# A nanobody against a MerR regulator, one side chain at a time

Our target was a DNA-binding transcriptional MerR regulator from Gemmatimonadota.

Target sequence: MKRPQREFYSIGEVCELFDVKPHVLRYWETQFPALSPPKNRSGNRVYRARDLELIALIRHLVHDERYTLEGARKRIDELRQEGAASQEAARALERSFVRSLRAELEEILTLLE

Starting nanobody, numbered sequentially along the chain: EVQLVESGGGVVQPGGSLRLSCAASGFTISGSNLYWYRQAAGIERELIASILDDGQTGFVDSVKGRFTISRDNSENTMYLQMNSLRAEDTGLYYCASYEYVGPSSLNYKDYWGQGTLVTVSS

Computed backbone of the complex, before any changes:
């Protein structure tokens, strides 16, 4: 299982990885208290591996399992109480990397046709 | 040693307004995201409003357009202005903040105030 190899990601890099628009990601910051990326000296958000795991979990719950944002908040709280939240976040992040890799391979295949 | 203290709750008629305060100590609010929750009787505590460290705000649909959130960094205090209050807004209102306590994205400590009661009754 692969985690991100970098310590910090820009909002653009995160949005590309998860196929979400920047305004959606910024909105999630207002809706998910645990999603609190630090800022660099220029005042720009930088996302750490811990933020990517949570973003992946939120994306999985909302897009793949069709939770509302409120439902996703409650589900994350349940996973934390069960001691399963870190494992589920890591699985969600791995799923996102596999999805991204598949999309890259499909693009290459298209070019060969 | 982090403390959050809510105040400003009370009894108000439908259509009325209240302004809640959340005074913070033990940390500087200018570098933190801050949140308002409410809890009606028999219901789970629910997020209603947020203000991020850069001033961006968020609201749930049930309070959008009626509530506004702000902070005063010089007083280390967050505010919730509640207008056009309805009976369903009755509940105990909490402010909250979060502190990350390890490298995992899901290991954080949450801080809550004791709550301030808002009663909307005719």
């Amino acid at each position: 299982m692969k985690r991100p190899q970098r310590e910090f990601y820009s909002i653009g890099e995160v949005c590309e990885l998860f196929d979400v628009k920047p305004h959606v990601l910024r909105y999630w910051e207002t809706q998910f208290p645990a999603l609190s990326p630090p800022k660099n000296r220029s005042g720009n958000r930088v996302y750490r591996a811990r933020d990517l795991e949570l973003i992946a979990l939120i994306r999985h719950l909302v897009h793949d399992e069709r939770y509302t944002l409120e439902g996703a908040r409650k589900r994350i709280d349940e996973l934390r109480q069960e001691g399963a939240a870190s494992q589920e976040a890591a699985r969600a992040l791995e799923r996102s990397f596999v999805r991204s890799l598949r999309a890259e391979l499909e693009e290459i295949l298209t070019l060969l046709e | 040693e982090v403390q959050l203290v809510e105040s400003g709750g009370g009894v108000v008629q439908p259509g009325g307004s209240l302004r809640l305060s959340c005074a913070a100590s033990g940390f500087t609010i200018s570098g933190s995201n801050l949140y308002w929750y409410r809890q009606a009787a028999g219901i789970e505590r629910e997020l209603i409003a947020s203000i991020l460290d850069d001033g961006q705000t968020g609201f749930v649909d049930s309070v959008k357009g009626r509530f506004t959130i702000s902070r005063d960094n010089s007083e280390n205090t967050m505010y919730l202005q509640m207008n056009s209050l309805r009976a369903e807004d009755t509940g105990l209102y909490y402010c909250a903040s979060y502190e990350y306590v390890g490298p995992s994205s899901l290991n954080y400590k949450d801080y809550w105030g004791q709550g301030t009661l808002v009663t909307v009754s005719s």

Every structure and binding effect here came from computation rather than experiment.

## The CDR loops along the target's surface

We began in CDR2 of the binder with Ser50Thr, which scored level with the starting design. The serine had rested against target Thr30 and hydrogen-bonded to its backbone, and threonine did the same. The hydroxyl was still there, and the added methyl apparently contributed little, so the start remained the running best.

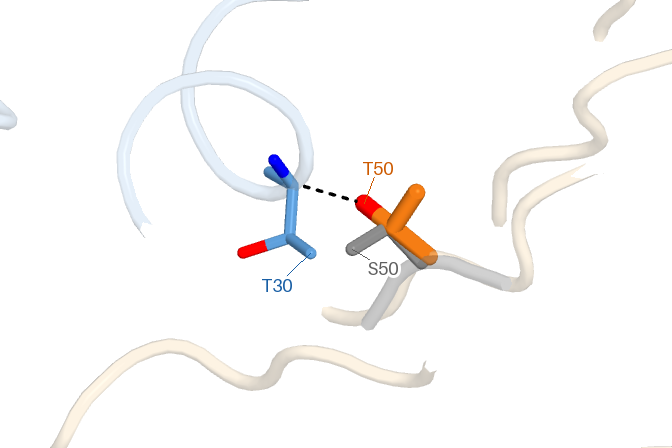
Ser50Thr beside target Thr30, with the old side chain in gray, the new one in orange and the target in blue. Only one of the repeated predictions is pictured each time, with dashes for its possible hydrogen bonds; some don't hold up in repeat predictions, and the text doesn't count them.

Over in CDR3, Ser105Gly left predicted affinity about where it was. Serine had leaned on target Arg50, while glycine, with no side chain, only grazed it. That suggested the serine's contact had been worth little.

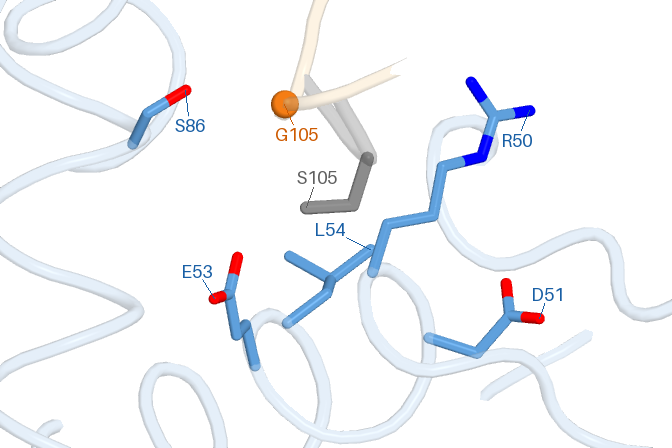
Ser105Gly, with target Arg50, Asp51, Glu53 and Leu54.

Next came Asn33Tyr in CDR1, a far poorer predicted binder. Asparagine had made a hydrogen bond to target Ser36. With tyrosine, the model could not place the nanobody reliably, so we had no new contacts to read. Plausibly the ring was too large for a spot that suited a small amide.

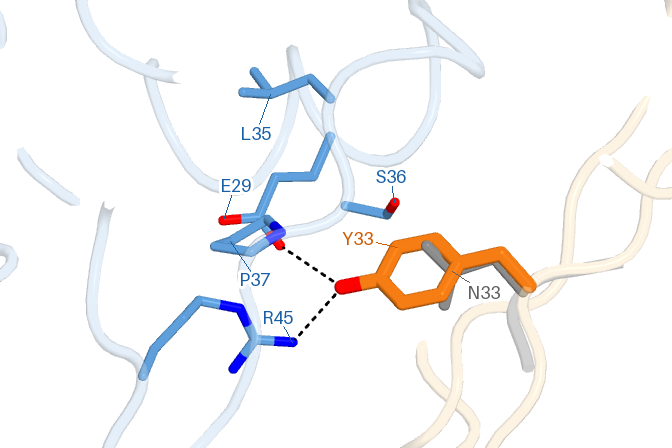
Asn33Tyr, with target Glu29, Leu35, Ser36 and Pro37.

Tyr100Pro, in CDR3, scored about the same as the running best. Tyrosine had hydrogen-bonded to the backbone of target Pro33 and lain against Ala34 and Ser36; proline touched target Arg50 instead. Either the exchange was even, or the tyrosine's contacts mattered less than they appeared to.

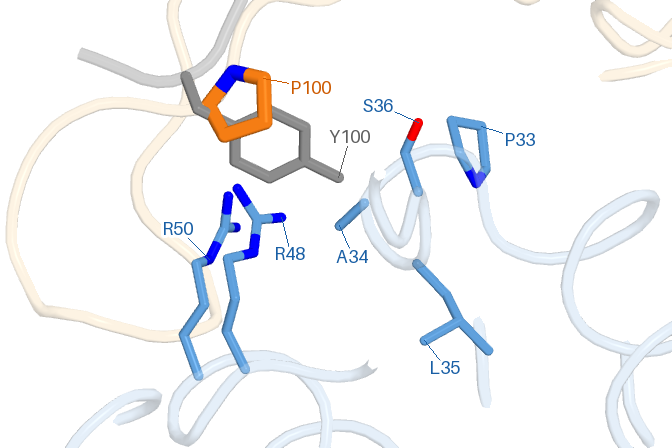
Tyr100Pro among target Pro33, Ala34, Ser36 and Arg50.

With Asp53Glu in CDR2, the design was about as likely to bind as before, by the model. The longer acid kept the salt bridge to target Lys39, and binder Gln56 picked up a hydrogen bond to target Arg45. The lysine seemed able to pair with an acid of either length.

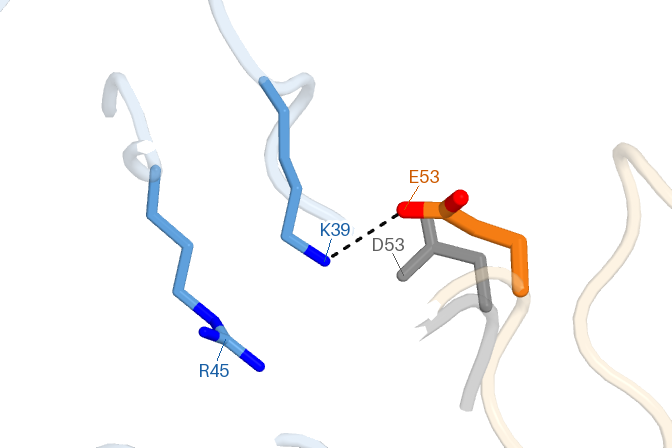
Asp53Glu near target Lys39 and Arg45.

One residue away, Leu52Lys lowered predicted affinity. Leucine had nestled against target Glu29 and Thr30, and the lysine design gave no trustworthy binding arrangement. You might have expected lysine to pair with that glutamate. But target Arg45 was also nearby, and trading a branched, nonpolar group for a positive charge may have cost both packing and electrostatic fit.

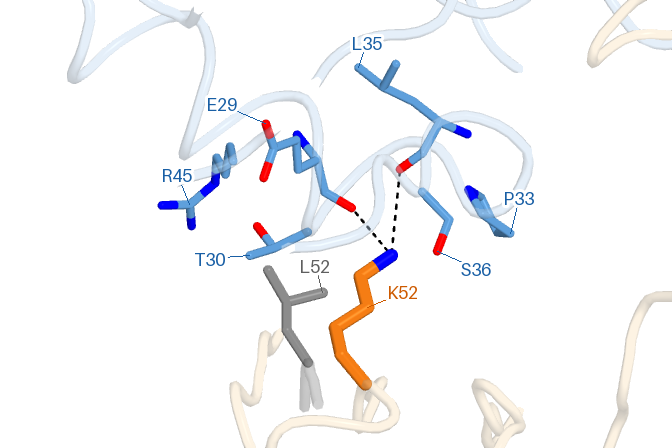
Leu52Lys, with target Glu29, Thr30, Pro33 and Arg45.

## CDR3 and the target's helices

Back at binder position 100, Tyr100Val made no real difference to predicted affinity. Like proline, valine gave up the tyrosine's contacts with the target loop and settled against target Arg50. Binder Ser105 also came into contact with target Leu54. Again the aromatic ring looked dispensable, and we were still working from the starting sequence.

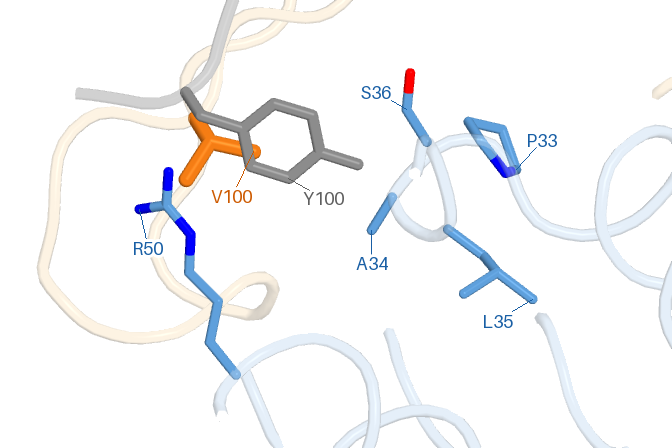
Tyr100Val among target Pro33, Ala34, Ser36 and Arg50.

Further along CDR3, Ser105Ala scored above the running best and was carried forward. Alanine kept the serine's contact with target Arg50 and added target Leu54. Glycine had removed the hydroxyl without benefit, and serine had reached that leucine in the Tyr100Val design, also without benefit. So the likely advantage lay in offering the leucine a nonpolar methyl group.

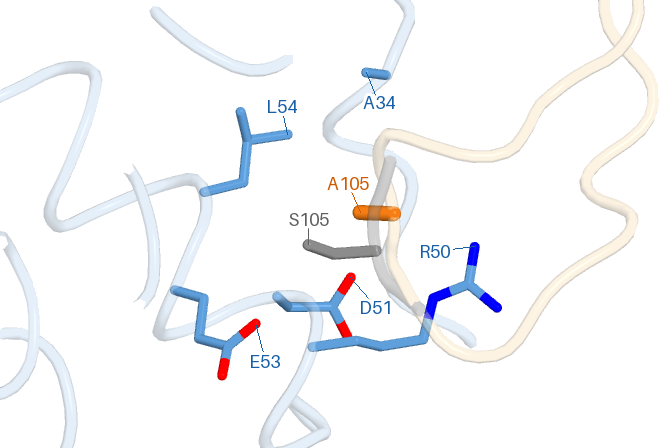
Ser105Ala, with target Ala34, Arg50 and Leu54.

On that new background, Tyr108Trp was neither a better nor a poorer predicted binder. Both rings lay against target Ala34 and Arg80, but tryptophan lacked the hydrogen bonds that tyrosine had made to the arginine through its side chain and backbone. Binder Asp54 also lost a salt bridge to target Lys39, and binder Leu106 its packing against target Arg80. The contacts did not explain why these losses went unpunished.

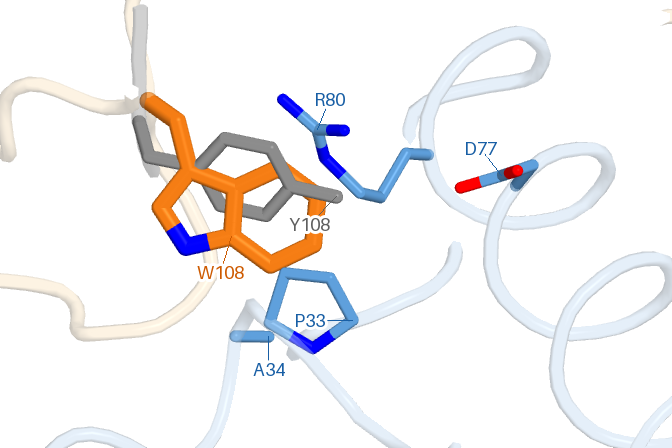
Tyr108Trp beside target Pro33, Ala34, Asp77 and Arg80.

Leu106Ile, in the same loop, scored below the running best. Both isomers touched target Leu54, Arg80 and Ala85, and both made a backbone hydrogen bond to that arginine, so the contacts offered no reason. Isoleucine branches closer to the backbone, which may have suited the loop's shape less well.

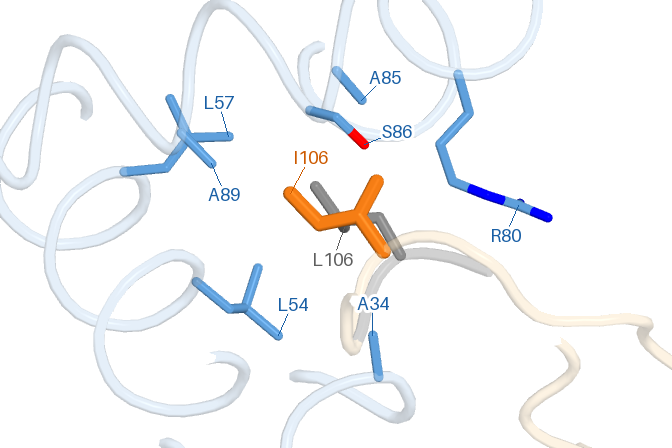
Leu106Ile among target Leu54, Leu57, Arg80 and Ala85.

## CDR1 and CDR2, from target Tyr27 to Pro33

Turning to CDR1, we saw lower predicted affinity with Tyr35Ile. Isoleucine still touched target Pro33, as tyrosine had, while binder Tyr100 shifted its hydrogen bonding from the backbone of target Pro33 to that of Ala34 and Ser36. Aromatic rings stack well on proline, and a shorter, branched side chain probably made an inferior substitute.

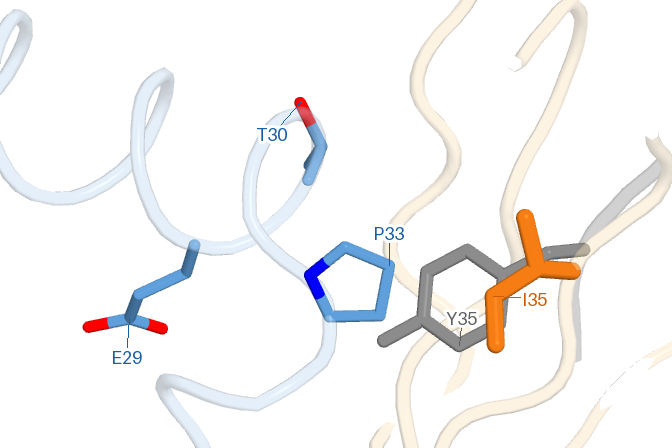
Tyr35Ile, with target Glu29, Thr30 and Pro33.

In CDR2, Phe59Ile made the design less likely to bind, by the model. Both residues only brushed target Tyr27 and Gln31, and binder Gln56 even gained a hydrogen bond to target Arg45, so the contacts did not account for the drop. Perhaps the ring helped support the nanobody's own structure.

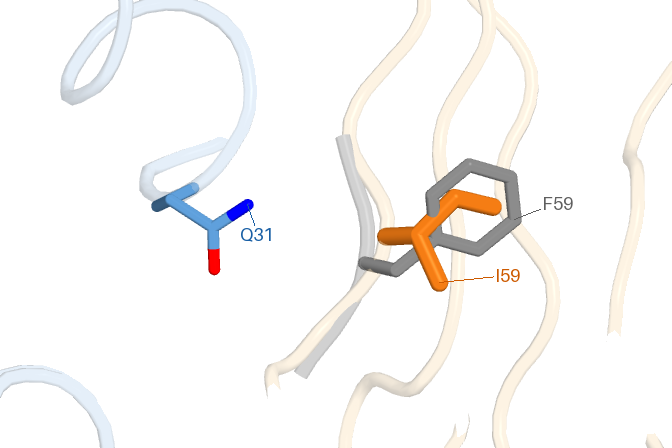
Phe59Ile next to target Gln31.

The neighboring mutation, Gly58Tyr, scored far below the running best. Glycine had sat just within reach of target Thr30 and Gln31; with tyrosine, the model found no convincing complex. A glycine that makes little contact can still matter, and this one may have let the two surfaces approach where a ring had no room.

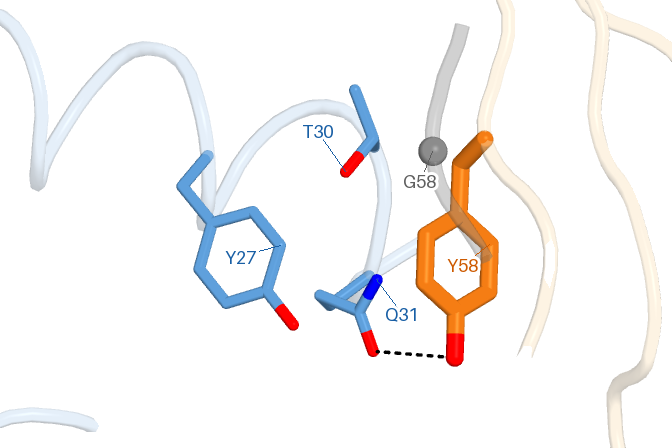
Gly58Tyr, with target Tyr27, Thr30 and Gln31.

Then we returned to CDR1 with Tyr35Asp, and predicted affinity was much lower. Where tyrosine had rested on target Pro33, the aspartate design had no dependable placement. Isoleucine had at least kept a nonpolar surface there. Aspartate presumably lost that too, and brought a charge that would be costly to bury. The running best still carried only Ser105Ala.

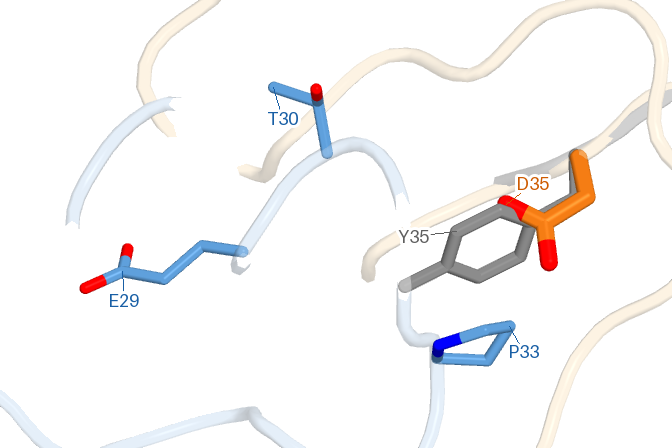
Tyr35Asp laid onto the earlier design's pose, with target Glu29, Thr30 and Pro33.

## The CDR3 side of the interface

At binder position 106, Leu106Phe gave a better predicted binder and became the running best. Phenylalanine retained the leucine's contacts with target Leu54, Arg80 and Ala85, along with the backbone hydrogen bond to the arginine. It also reached target Leu57, Ile76, Ser86 and Ala89. The ring appeared to fill a largely hydrophobic pocket among the helices that leucine and isoleucine had only partly occupied.

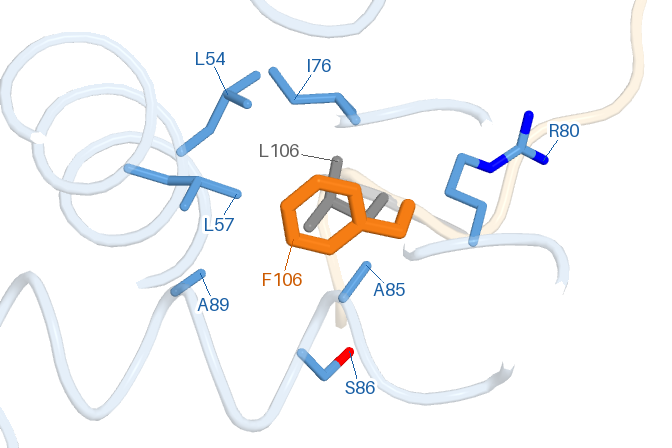
Leu106Phe among target Leu54, Leu57, Ile76, Arg80, Ala85, Ser86 and Ala89.

With Tyr100Asp added, predicted affinity was higher, and this mutation was kept as well. Tyrosine had contacted target Pro33, Ala34 and Ser36, whereas aspartate formed salt bridges with target Arg48 and Arg50. Binder Gly102 lost its backbone hydrogen bond to target Arg50 along the way. Proline and valine, on an earlier background, had touched that arginine without helping, which pointed to the negative charge as the useful feature.

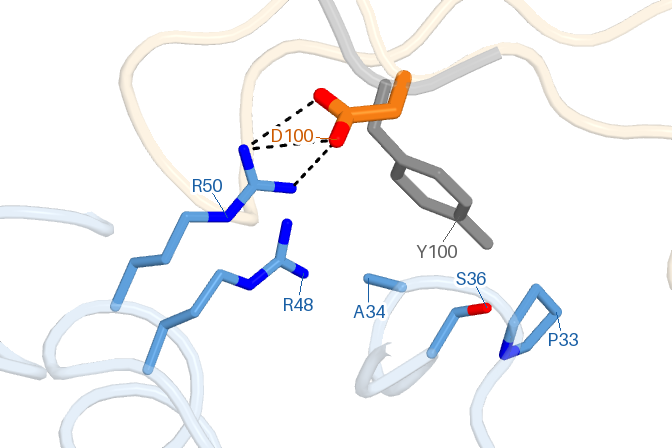
Tyr100Asp, with target Pro33, Ala34, Ser36, Arg48 and Arg50.

## The CDR2 edge

In CDR2, Phe59Tyr scored on a par with the running best, so phenylalanine stayed. By now binder Phe59 was making a backbone hydrogen bond to target Tyr27, and tyrosine preserved it. Set beside the poorer result with isoleucine, this suggested that the position preferred an aromatic ring and was indifferent to the hydroxyl.

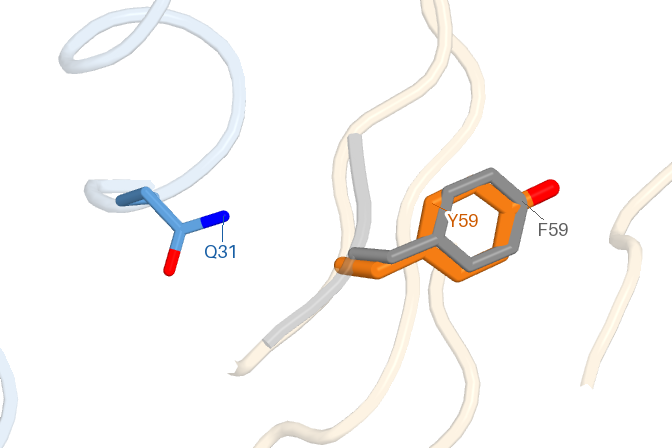
Phe59Tyr next to target Gln31.

## The interface as a whole

The best design overall carried Ser105Ala + Leu106Phe + Tyr100Asp, all in CDR3. It was a far better predicted binder than the start, and its interface was modelled with confidence.

Its sequence: EVQLVESGGGVVQPGGSLRLSCAASGFTISGSNLYWYRQAAGIERELIASILDDGQTGFVDSVKGRFTISRDNSENTMYLQMNSLRAEDTGLYYCASYEDVGPSAFNYKDYWGQGTLVTVSS

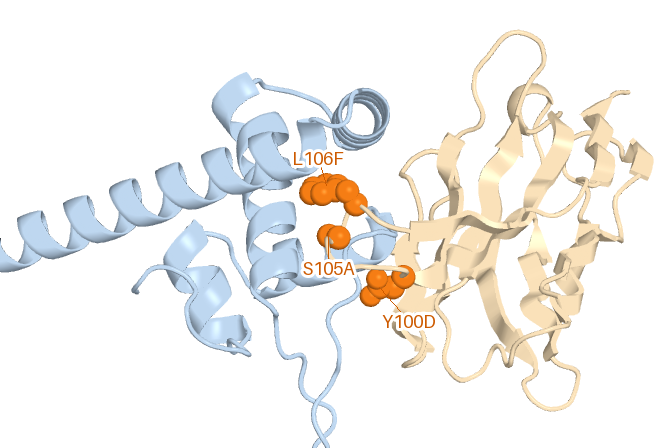
The whole final complex, with the target in pale blue, the binder in pale orange and the side chains that differ from the start as orange spheres.

So what did this target want from a binder? In CDR3, the predictions favored phenylalanine at 106 for the pocket lined by target Leu54, Leu57 and Ile76, a small nonpolar alanine at 105 against target Leu54, and an acid at 100 facing target Arg48 and Arg50. At binder position 108, tyrosine and tryptophan served about equally against target Ala34 and Arg80.

In CDR1 and CDR2, the predictions favored keeping a small hydrogen-bonding asparagine at 33, an aromatic ring at 35 over target Pro33, a nonpolar leucine at 52, glycine at 58 and an aromatic residue at 59. Serine or threonine suited position 50, and either acid at 53 paired with target Lys39. Binder Leu47, Asp54, Gln56 and Tyr98 also made contacts, but were never varied, so their preferences remained open.

The changes the predictions disfavored most were a bulky ring at binder position 33 or 58 and an acid at 35, followed by lysine at 52 and isoleucine at 35, 59 or 106. Added bulk appeared to pay where the target had a pocket to receive it, and added charge where it could form salt bridges without giving up important packing.